The target is 8525_t:CDS:1 from Paraglomus, or possibly one domain of it.

Target sequence: MATITLITTANIPDDLISELSDIGKRRFCQQRSRVQVICTKSDHMMFNDDSARPSFVLYVNAINLDSLIKPEKQETVRMFTECLTNYPGFDQDRGYVLLGDPGQNNWGLSGDLIPDDRNVRQRDVRQNDDVVIR

Starting minibinder: GERVLIRREALRRFKRAAYEYLEEQKGGELSPESAAAVRAQLRAIQRNYIPVGDHVVLSAEVLDEAIAVMREHLPPEVAARIISLLRS

A model of the two together, with the target as the first chain:
Amino acid sequence: MATITLITTANIPDDLISELSDIGKRRFCQQRSRVQVICTKSDHMMFNDDSARPSFVLYVNAINLDSLIKPEKQETVRMFTECLTNYPGFDQDRGYVLLGDPGQNNWGLSGDLIPDDRNVRQRDVRQNDDVVIR
Amino acid sequence: GERVLIRREALRRFKRAAYEYLEEQKGGELSPESAAAVRAQLRAIQRNYIPVGDHVVLSAEVLDEAIAVMREHLPPEVAARIISLLRS
């Protein structure tokens, strides 16, 4: 479960929306497509006393994001930052990527809180990767 | 299949140059079909790459298909320039 919100003065192409969704699915939703991407073009934004150049904020909220160790959070930030900077008008130094974990008890779907998944541990994906990288 | 190791900065420059060209060509001479074919390959890369430090691992098949589609659908000089960024 994840919701990703981009607010920016830069142009927002459809490919960016799709790639943000793909990252969210890869990082937070292995078998379920319950990733929301919200992109909003702002008319006005100032970042570090500069309102002329484009800037952004990206909010990444996902269940269990706080269970990631710092290197995993760093990789998540790096993937989203690189995704944005694939596009004209996005500069990695002109915005924030913010990671949040509302928790299952603070996340509603269909009028209910999402279920505690601690009782569904035996459905792990055994990535028995014979990853031979050359 | 065979795996390819690419510098993350090289992949980023490659994708940025490709998306910049596609954006410039909205309403231009590039057909919507050609633009869609190239976009599909860029998304295939995004779905399949594995980050490892300052590099990514990508299947050679995924990369070769993306290169082939770009050469088929983009002007030769544009395709050559964008593809060359993978070695940057």
């Amino acid at each position: 479960m994840a919701t990703i919100t981009l607010i920016t003065t830069a142009n927002i192409p459809d490919d960016l929306i799709s790639e943000l969704s793909d990252i969210g699915k890869r990082r937070f939703c292995q078998q379920r497509s319950r990733v929301q991407v919200i992109c909003t073009k702002s008319d006005h934004m100032m970042f570090n006393d500069d309102s002329a150049r484009p800037s952004f904020v990206l909010y990444v909220n996902a269940i269990n994001l706080d269970s990631l160790i710092k290197p995993e959070k760093q990789e998540t930030v790096r993937m989203f930052t690189e995704c944005l900077t694939n596009y004209p008008g996005f500069d990695q130094d002109r915005g924030y990527v913010l990671l949040g974990d509302p928790g299952q008890n603070n996340w509603g779907l269909s009028g209910d809180l999402i279920p505690d998944d601690r009782n569904v541990r035996q459905r792990d994906v055994r990535q028995n990767d014979d990853v031979v990288i050359r | 299949g065979e795996r390819v190791l690419i510098r993350r900065e090289a992949l980023r420059r490659f994708k940025r140059a490709a998306y910049e060209y596609l954006e410039e060509q909205k309403g231009g001479e590039l057909s919507p079909e050609s633009a869609a074919a190239v976009r599909a390959q860029l998304r295939a890369i995004q779905r399949n790459y594995i980050p490892v430090g300052d590099h990514v691992v990508l299947s050679a098949e995924v990369l070769d298909e993306a290169i082939a589609v770009m050469r088929e659908h983009l002007p030769p000089e544009v395709a050559a320039r964008i593809i060359s960024l993978l070695r940057s």

Every structure and effect described here came from a computer prediction, and none was measured.

## Variant 1: Q46A

With Q46A, in its second helix, the minibinder was predicted to bind far better. The glutamine had rested against target E19, with a backbone hydrogen bond to target R26, and alanine kept both contacts. Binder Y19, meanwhile, lost its hydrogen bond to target E19. These contacts did not explain the gain, though a small side chain may have fitted this spot more easily. A46 was carried forward.

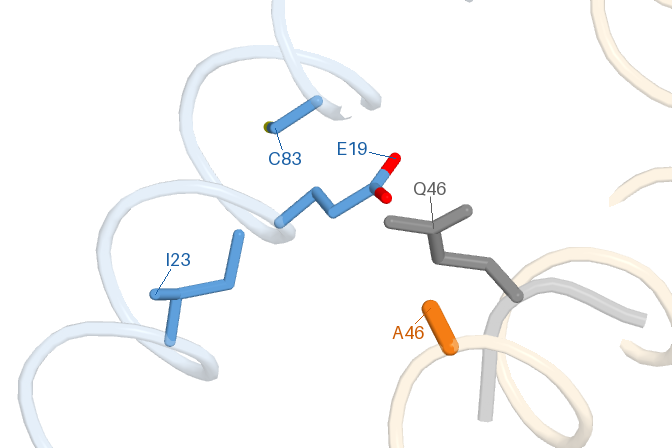
Q46A is shown with the old side chain in gray, the new one in orange, and target E19, I23 and C83 in blue. These views use one predicted model apiece and draw its polar contacts as dashes; the text counts only contacts that most of the models share.

## Variant 2: R39Y

R39Y, also in the second helix, made predicted binding far worse than that of the best design so far. The arginine had formed a salt bridge with target D15, and the variant could not be placed reliably on the target. A neutral ring was probably a poor substitute for a positive charge beside that aspartate, and R39 stayed.

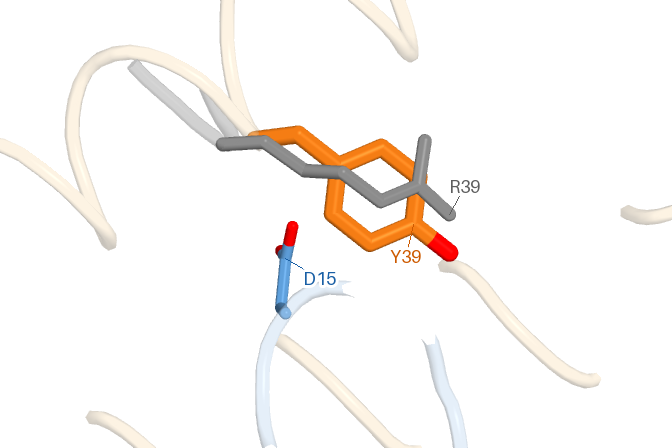
R39Y is shown with target D15.

## Variant 3: R16K

The R16K variant, altered in the first helix, was predicted to bind far worse and was dropped. Arginine had hydrogen-bonded to the backbone of target T85 and F90, lain against N86 and Y87, and paired with the charge of D91. With lysine, the modelled complex became uncertain. Lysine keeps the positive charge, so the loss pointed to arginine's flat guanidinium group, which can donate hydrogen bonds across a wider span.

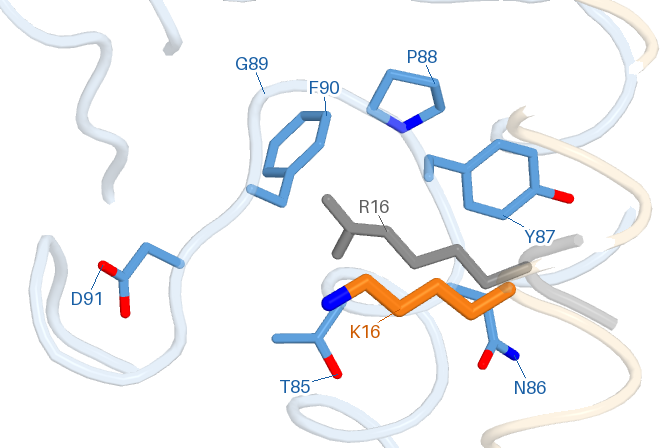
R16K appears beside the target stretch from T85 to D91.

## Variant 4: K15F

Predicted binding was far worse after K15F, in the first helix. The lysine had made a salt bridge to target E19 and leaned on target N86, whereas the variant had no dependable binding position. Phenylalanine cannot pair with a carboxylate, a likely reason for the decline. The change was discarded.

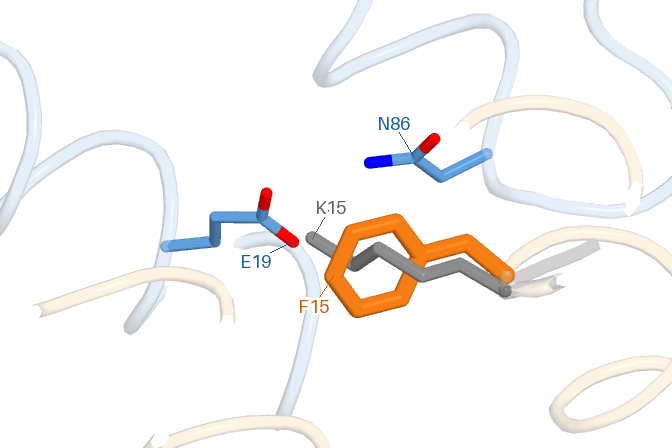
K15F is shown near target E19 and N86, with the variant laid onto the earlier design's pose.

## Variant 5: R16T

R16T gave a design predicted to bind far worse, so arginine was retained. No trustworthy arrangement of the two chains emerged. Short, neutral threonine presumably could neither span the target backbone at T85 and F90 nor replace the salt bridge with target D91.

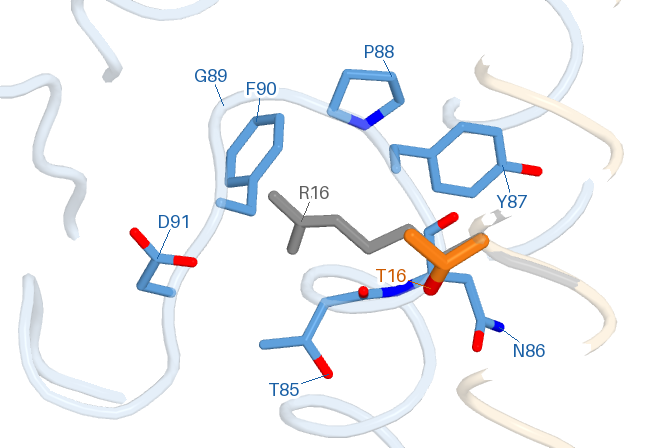
R16T is overlaid on the earlier design's pose, alongside target residues T85 to D91.

## Variant 6: K15R

K15R was predicted to bind better and joined A46 in the best design so far. Like lysine, arginine paired with target E19 and lay against target N86. Elsewhere, binder Y19 gained a hydrogen bond to target D15, while binder R47 and P51 lost their packing against target D22 and E75, respectively. Taken with the phenylalanine result, this suggested that the position needed a positive charge, and that arginine presented it with a better reach or geometry.

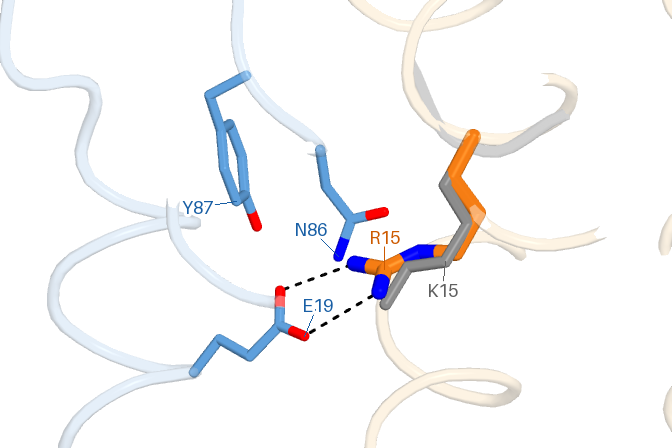
K15R is drawn with target E19, N86 and Y87.

## Variant 7: E72R

E72R, in the binder's third helix, left predicted binding about the same and was not kept. Neither side chain made a lasting contact with the target, which was probably why even a charge reversal mattered so little.

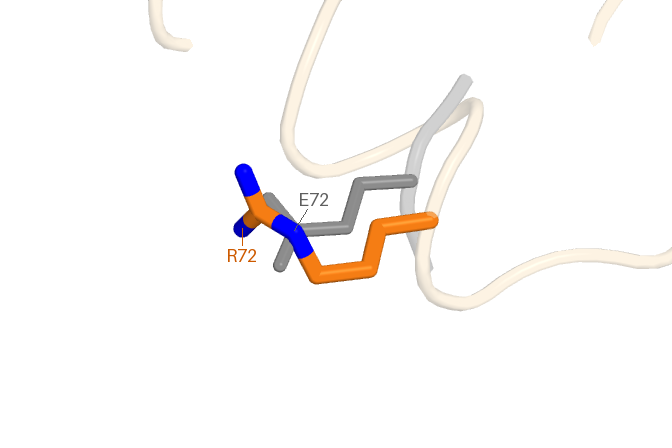
E72R is shown with no target residue near enough to be drawn.

## Variant 8: Y19W

The design with Y19W, in the first helix, was predicted to bind worse. Tyrosine had hydrogen-bonded to target D15 and Y87 and nestled against both of them and P88. Tryptophan touched target D15, N86 and Y87 but made neither hydrogen bond.

Other contacts shifted too. Binder R43 gained a hydrogen bond to target S18, binder R47 traded its salt bridge with target D22 for simple packing, and binder R12 lost its packing on target T85. The larger ring, lacking tyrosine's hydroxyl, may have unsettled this polar network. Y19 remained.

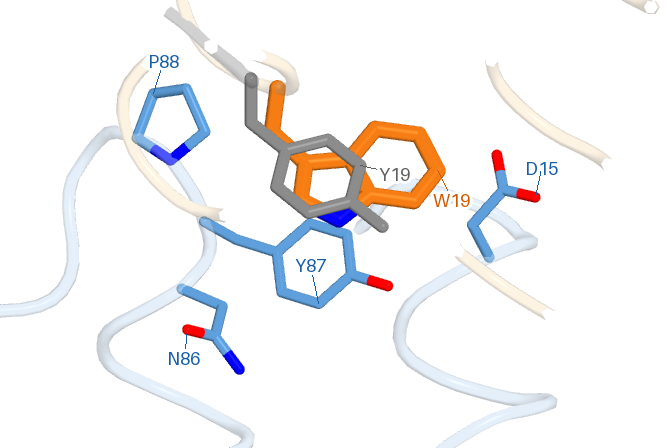
Y19W is seen among target D15, N86, Y87 and P88.

## Variant 9: N48A

Predicted binding was essentially unchanged by N48A, in the second helix. The asparagine had only grazed target R26, and alanine had no consistent partner, so there seemed to be little to lose or gain. The change was not carried forward.

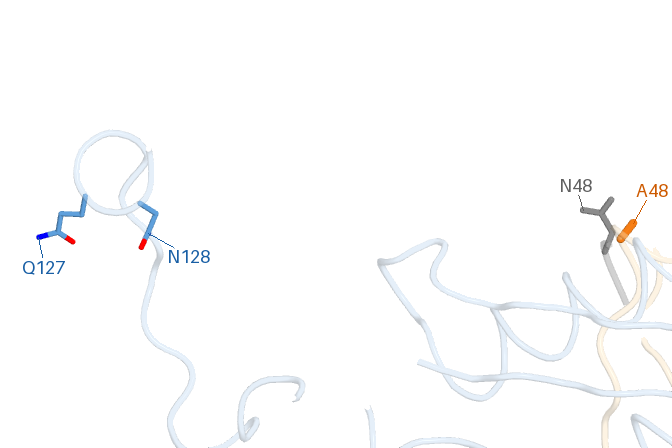
N48A is shown with target Q127 and N128.

## Variant 10: R12Q

R12Q, in the first helix, led to far worse predicted binding and was rejected. The arginine had lain along target T85 and hydrogen-bonded to its backbone. With glutamine, the binder's placement was in doubt. Glutamine can also donate hydrogen bonds, so arginine's length or charge was probably what counted.

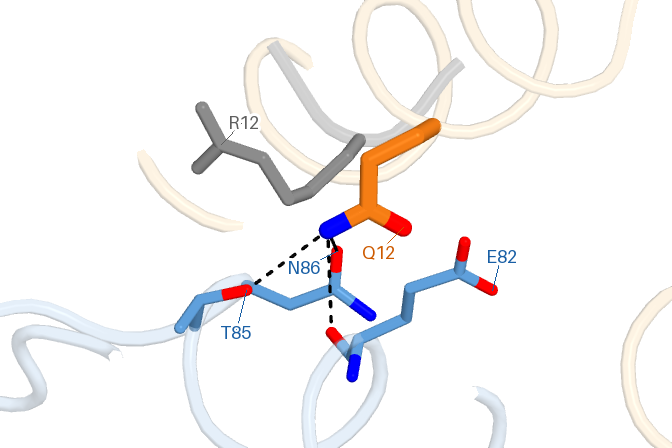
R12Q appears with target E82, T85 and N86.

## Variant 11: Y49H/V56T

The double change Y49H/V56T was predicted to bind better, and both substitutions entered the best design so far. Binder position 49, in a loop, only brushed target R26 as either tyrosine or histidine. Position 56, in the binder's third strand, had no stable target contact before or after. Binder R16 gained packing against target P88, and binder P51 lost contact with target M79. The benefit may have been indirect, and it could not be assigned to either change alone.

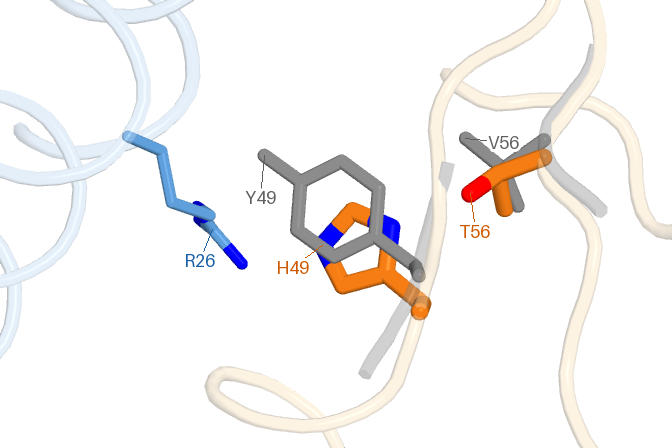
Y49H/V56T is drawn with target R26.

## Variant 12: R43H

After R43H, in the second helix, the design was predicted to bind worse. Arginine had pressed against target D15 and formed a salt bridge with it, whereas histidine only skimmed target S18. Being shorter and mostly uncharged at neutral pH, histidine apparently could not engage the aspartate. R43 was kept.

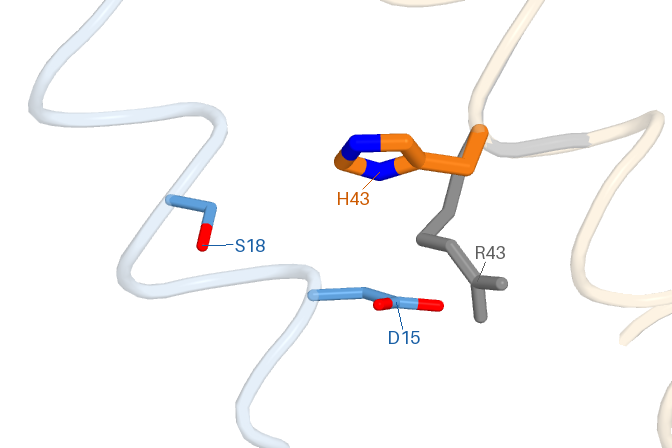
R43H is shown near target D15 and S18, with the old binder laid onto the new pose.

## Variant 13: Y19V

Y19V was predicted to bind far worse and was set aside. The tyrosine had offered a hydrogen bond to target D15 and a broad face to target D15, Y87 and P88. The valine variant yielded no reliable complex. Since tryptophan had cost less, an aromatic ring seemed to supply much of this position's value, with tyrosine's size or hydroxyl adding more.

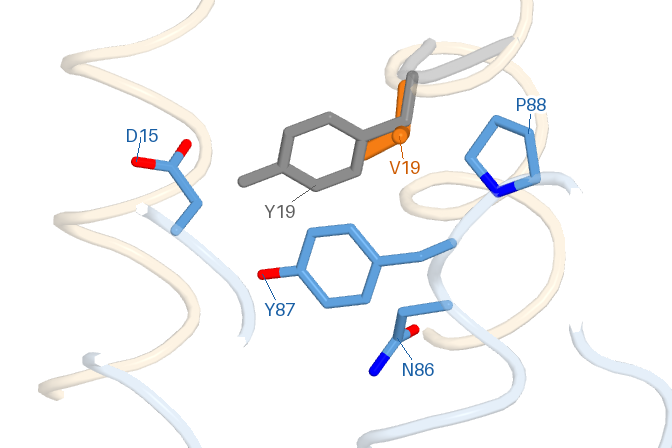
Y19V is overlaid on the earlier design's pose, with target D15, N86, Y87 and P88.

## Variant 14: R15L/D54Q

Together, R15L/D54Q made predicted binding far worse, and neither change was kept. Binder R15 had formed a salt bridge with target E19, touched N86 and hydrogen-bonded to Y87. Binder D54, in a loop, had paired with target R78. How the variant would sit on the target was unclear. Removing the charges behind both salt bridges was a plausible cause, but the share of each change was unknown.

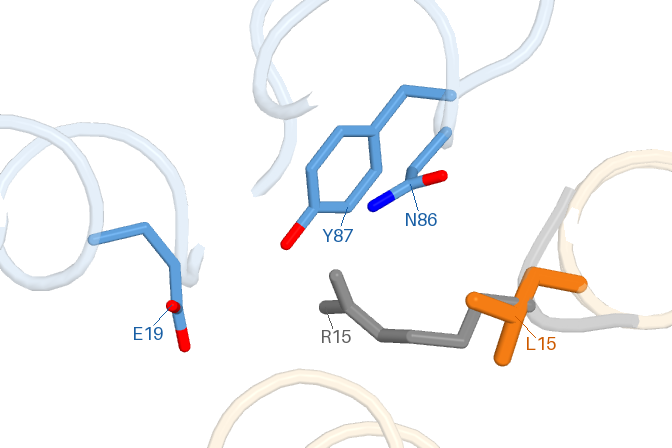
R15L is shown beside target E19, N86 and Y87.

## Variant 15: A46H

With A46H, the design was predicted to bind far worse. Histidine preserved alanine's contacts with target E19 and R26, added a hydrogen bond to the E19 backbone, and reached target D22 and I23. Binder Y19 also gained hydrogen bonds to target E19 and Y87. However, binder R16 lost its hydrogen bond to the backbone of target Y87 and its packing on Y87 and P88.

The extra bulk may have shifted the binder at the expense of more valuable contacts, a reading consistent with alanine's advantage over glutamine. A46 stayed.

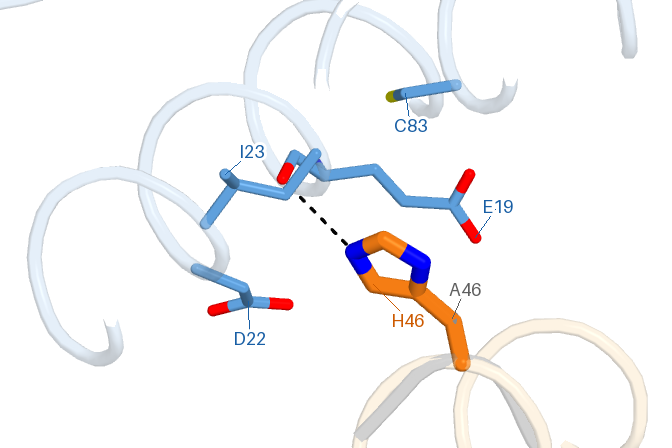
A46H is shown with target E19, D22, I23 and C83, the old binder being laid onto the new pose.

## Variant 16: R43K

R43K made little difference to predicted binding and was not adopted. Lysine still lay against target D15, although arginine's salt bridge was gone. Set beside the histidine result, this suggested that a long, positive side chain near the aspartate was enough.

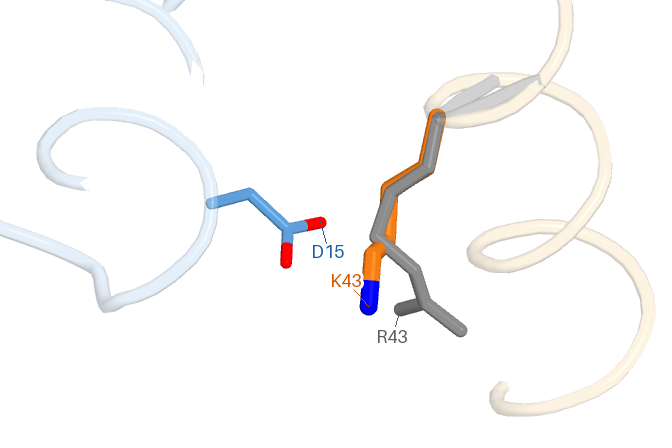
R43K appears beside target D15, with the old binder laid onto the new pose.

## The final design

The best design overall carried K15R/Q46A/Y49H/V56T. It was predicted to bind far better than the starting minibinder, and its interface was modelled with confidence.

Final sequence: GERVLIRREALRRFRRAAYEYLEEQKGGELSPESAAAVRAQLRAIARNHIPVGDHTVLSAEVLDEAIAVMREHLPPEVAARIISLLRS

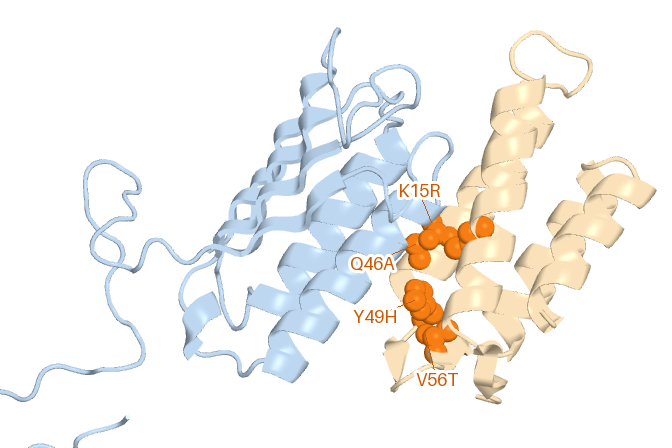
The whole final complex is shown with the target in pale blue, the binder in pale orange, and the side chains of K15R/Q46A/Y49H/V56T as orange spheres.

## What this target wants from a binder

The predictions favored a first helix with arginines at positions 12, 15 and 16. Binder R12 met the backbone of target T85, binder R15 paired with target E19, and binder R16 gripped the target stretch from T85 to D91, where even lysine was no substitute. Tyrosine was the best residue tried at binder position 19, lying between target D15, Y87 and P88.

In the second helix, they favored arginine over tyrosine at position 39, arginine or lysine at 43 near target D15, and a small alanine at 46 against target E19. Further salt bridges, none tested alone, linked binder R8 to target E75 and E82, binder R47 to target D22, and binder D54 to target R78. Binder H49 and T56 were favored as a pair, while the changes tried at 48 and 72 were neutral.

The changes to avoid, by these predictions, were removing positive charge opposite target D15 and E19, shortening binder R12 or R16, exchanging binder Y19 for a bulkier ring or a small aliphatic side chain, and adding bulk at binder position 46.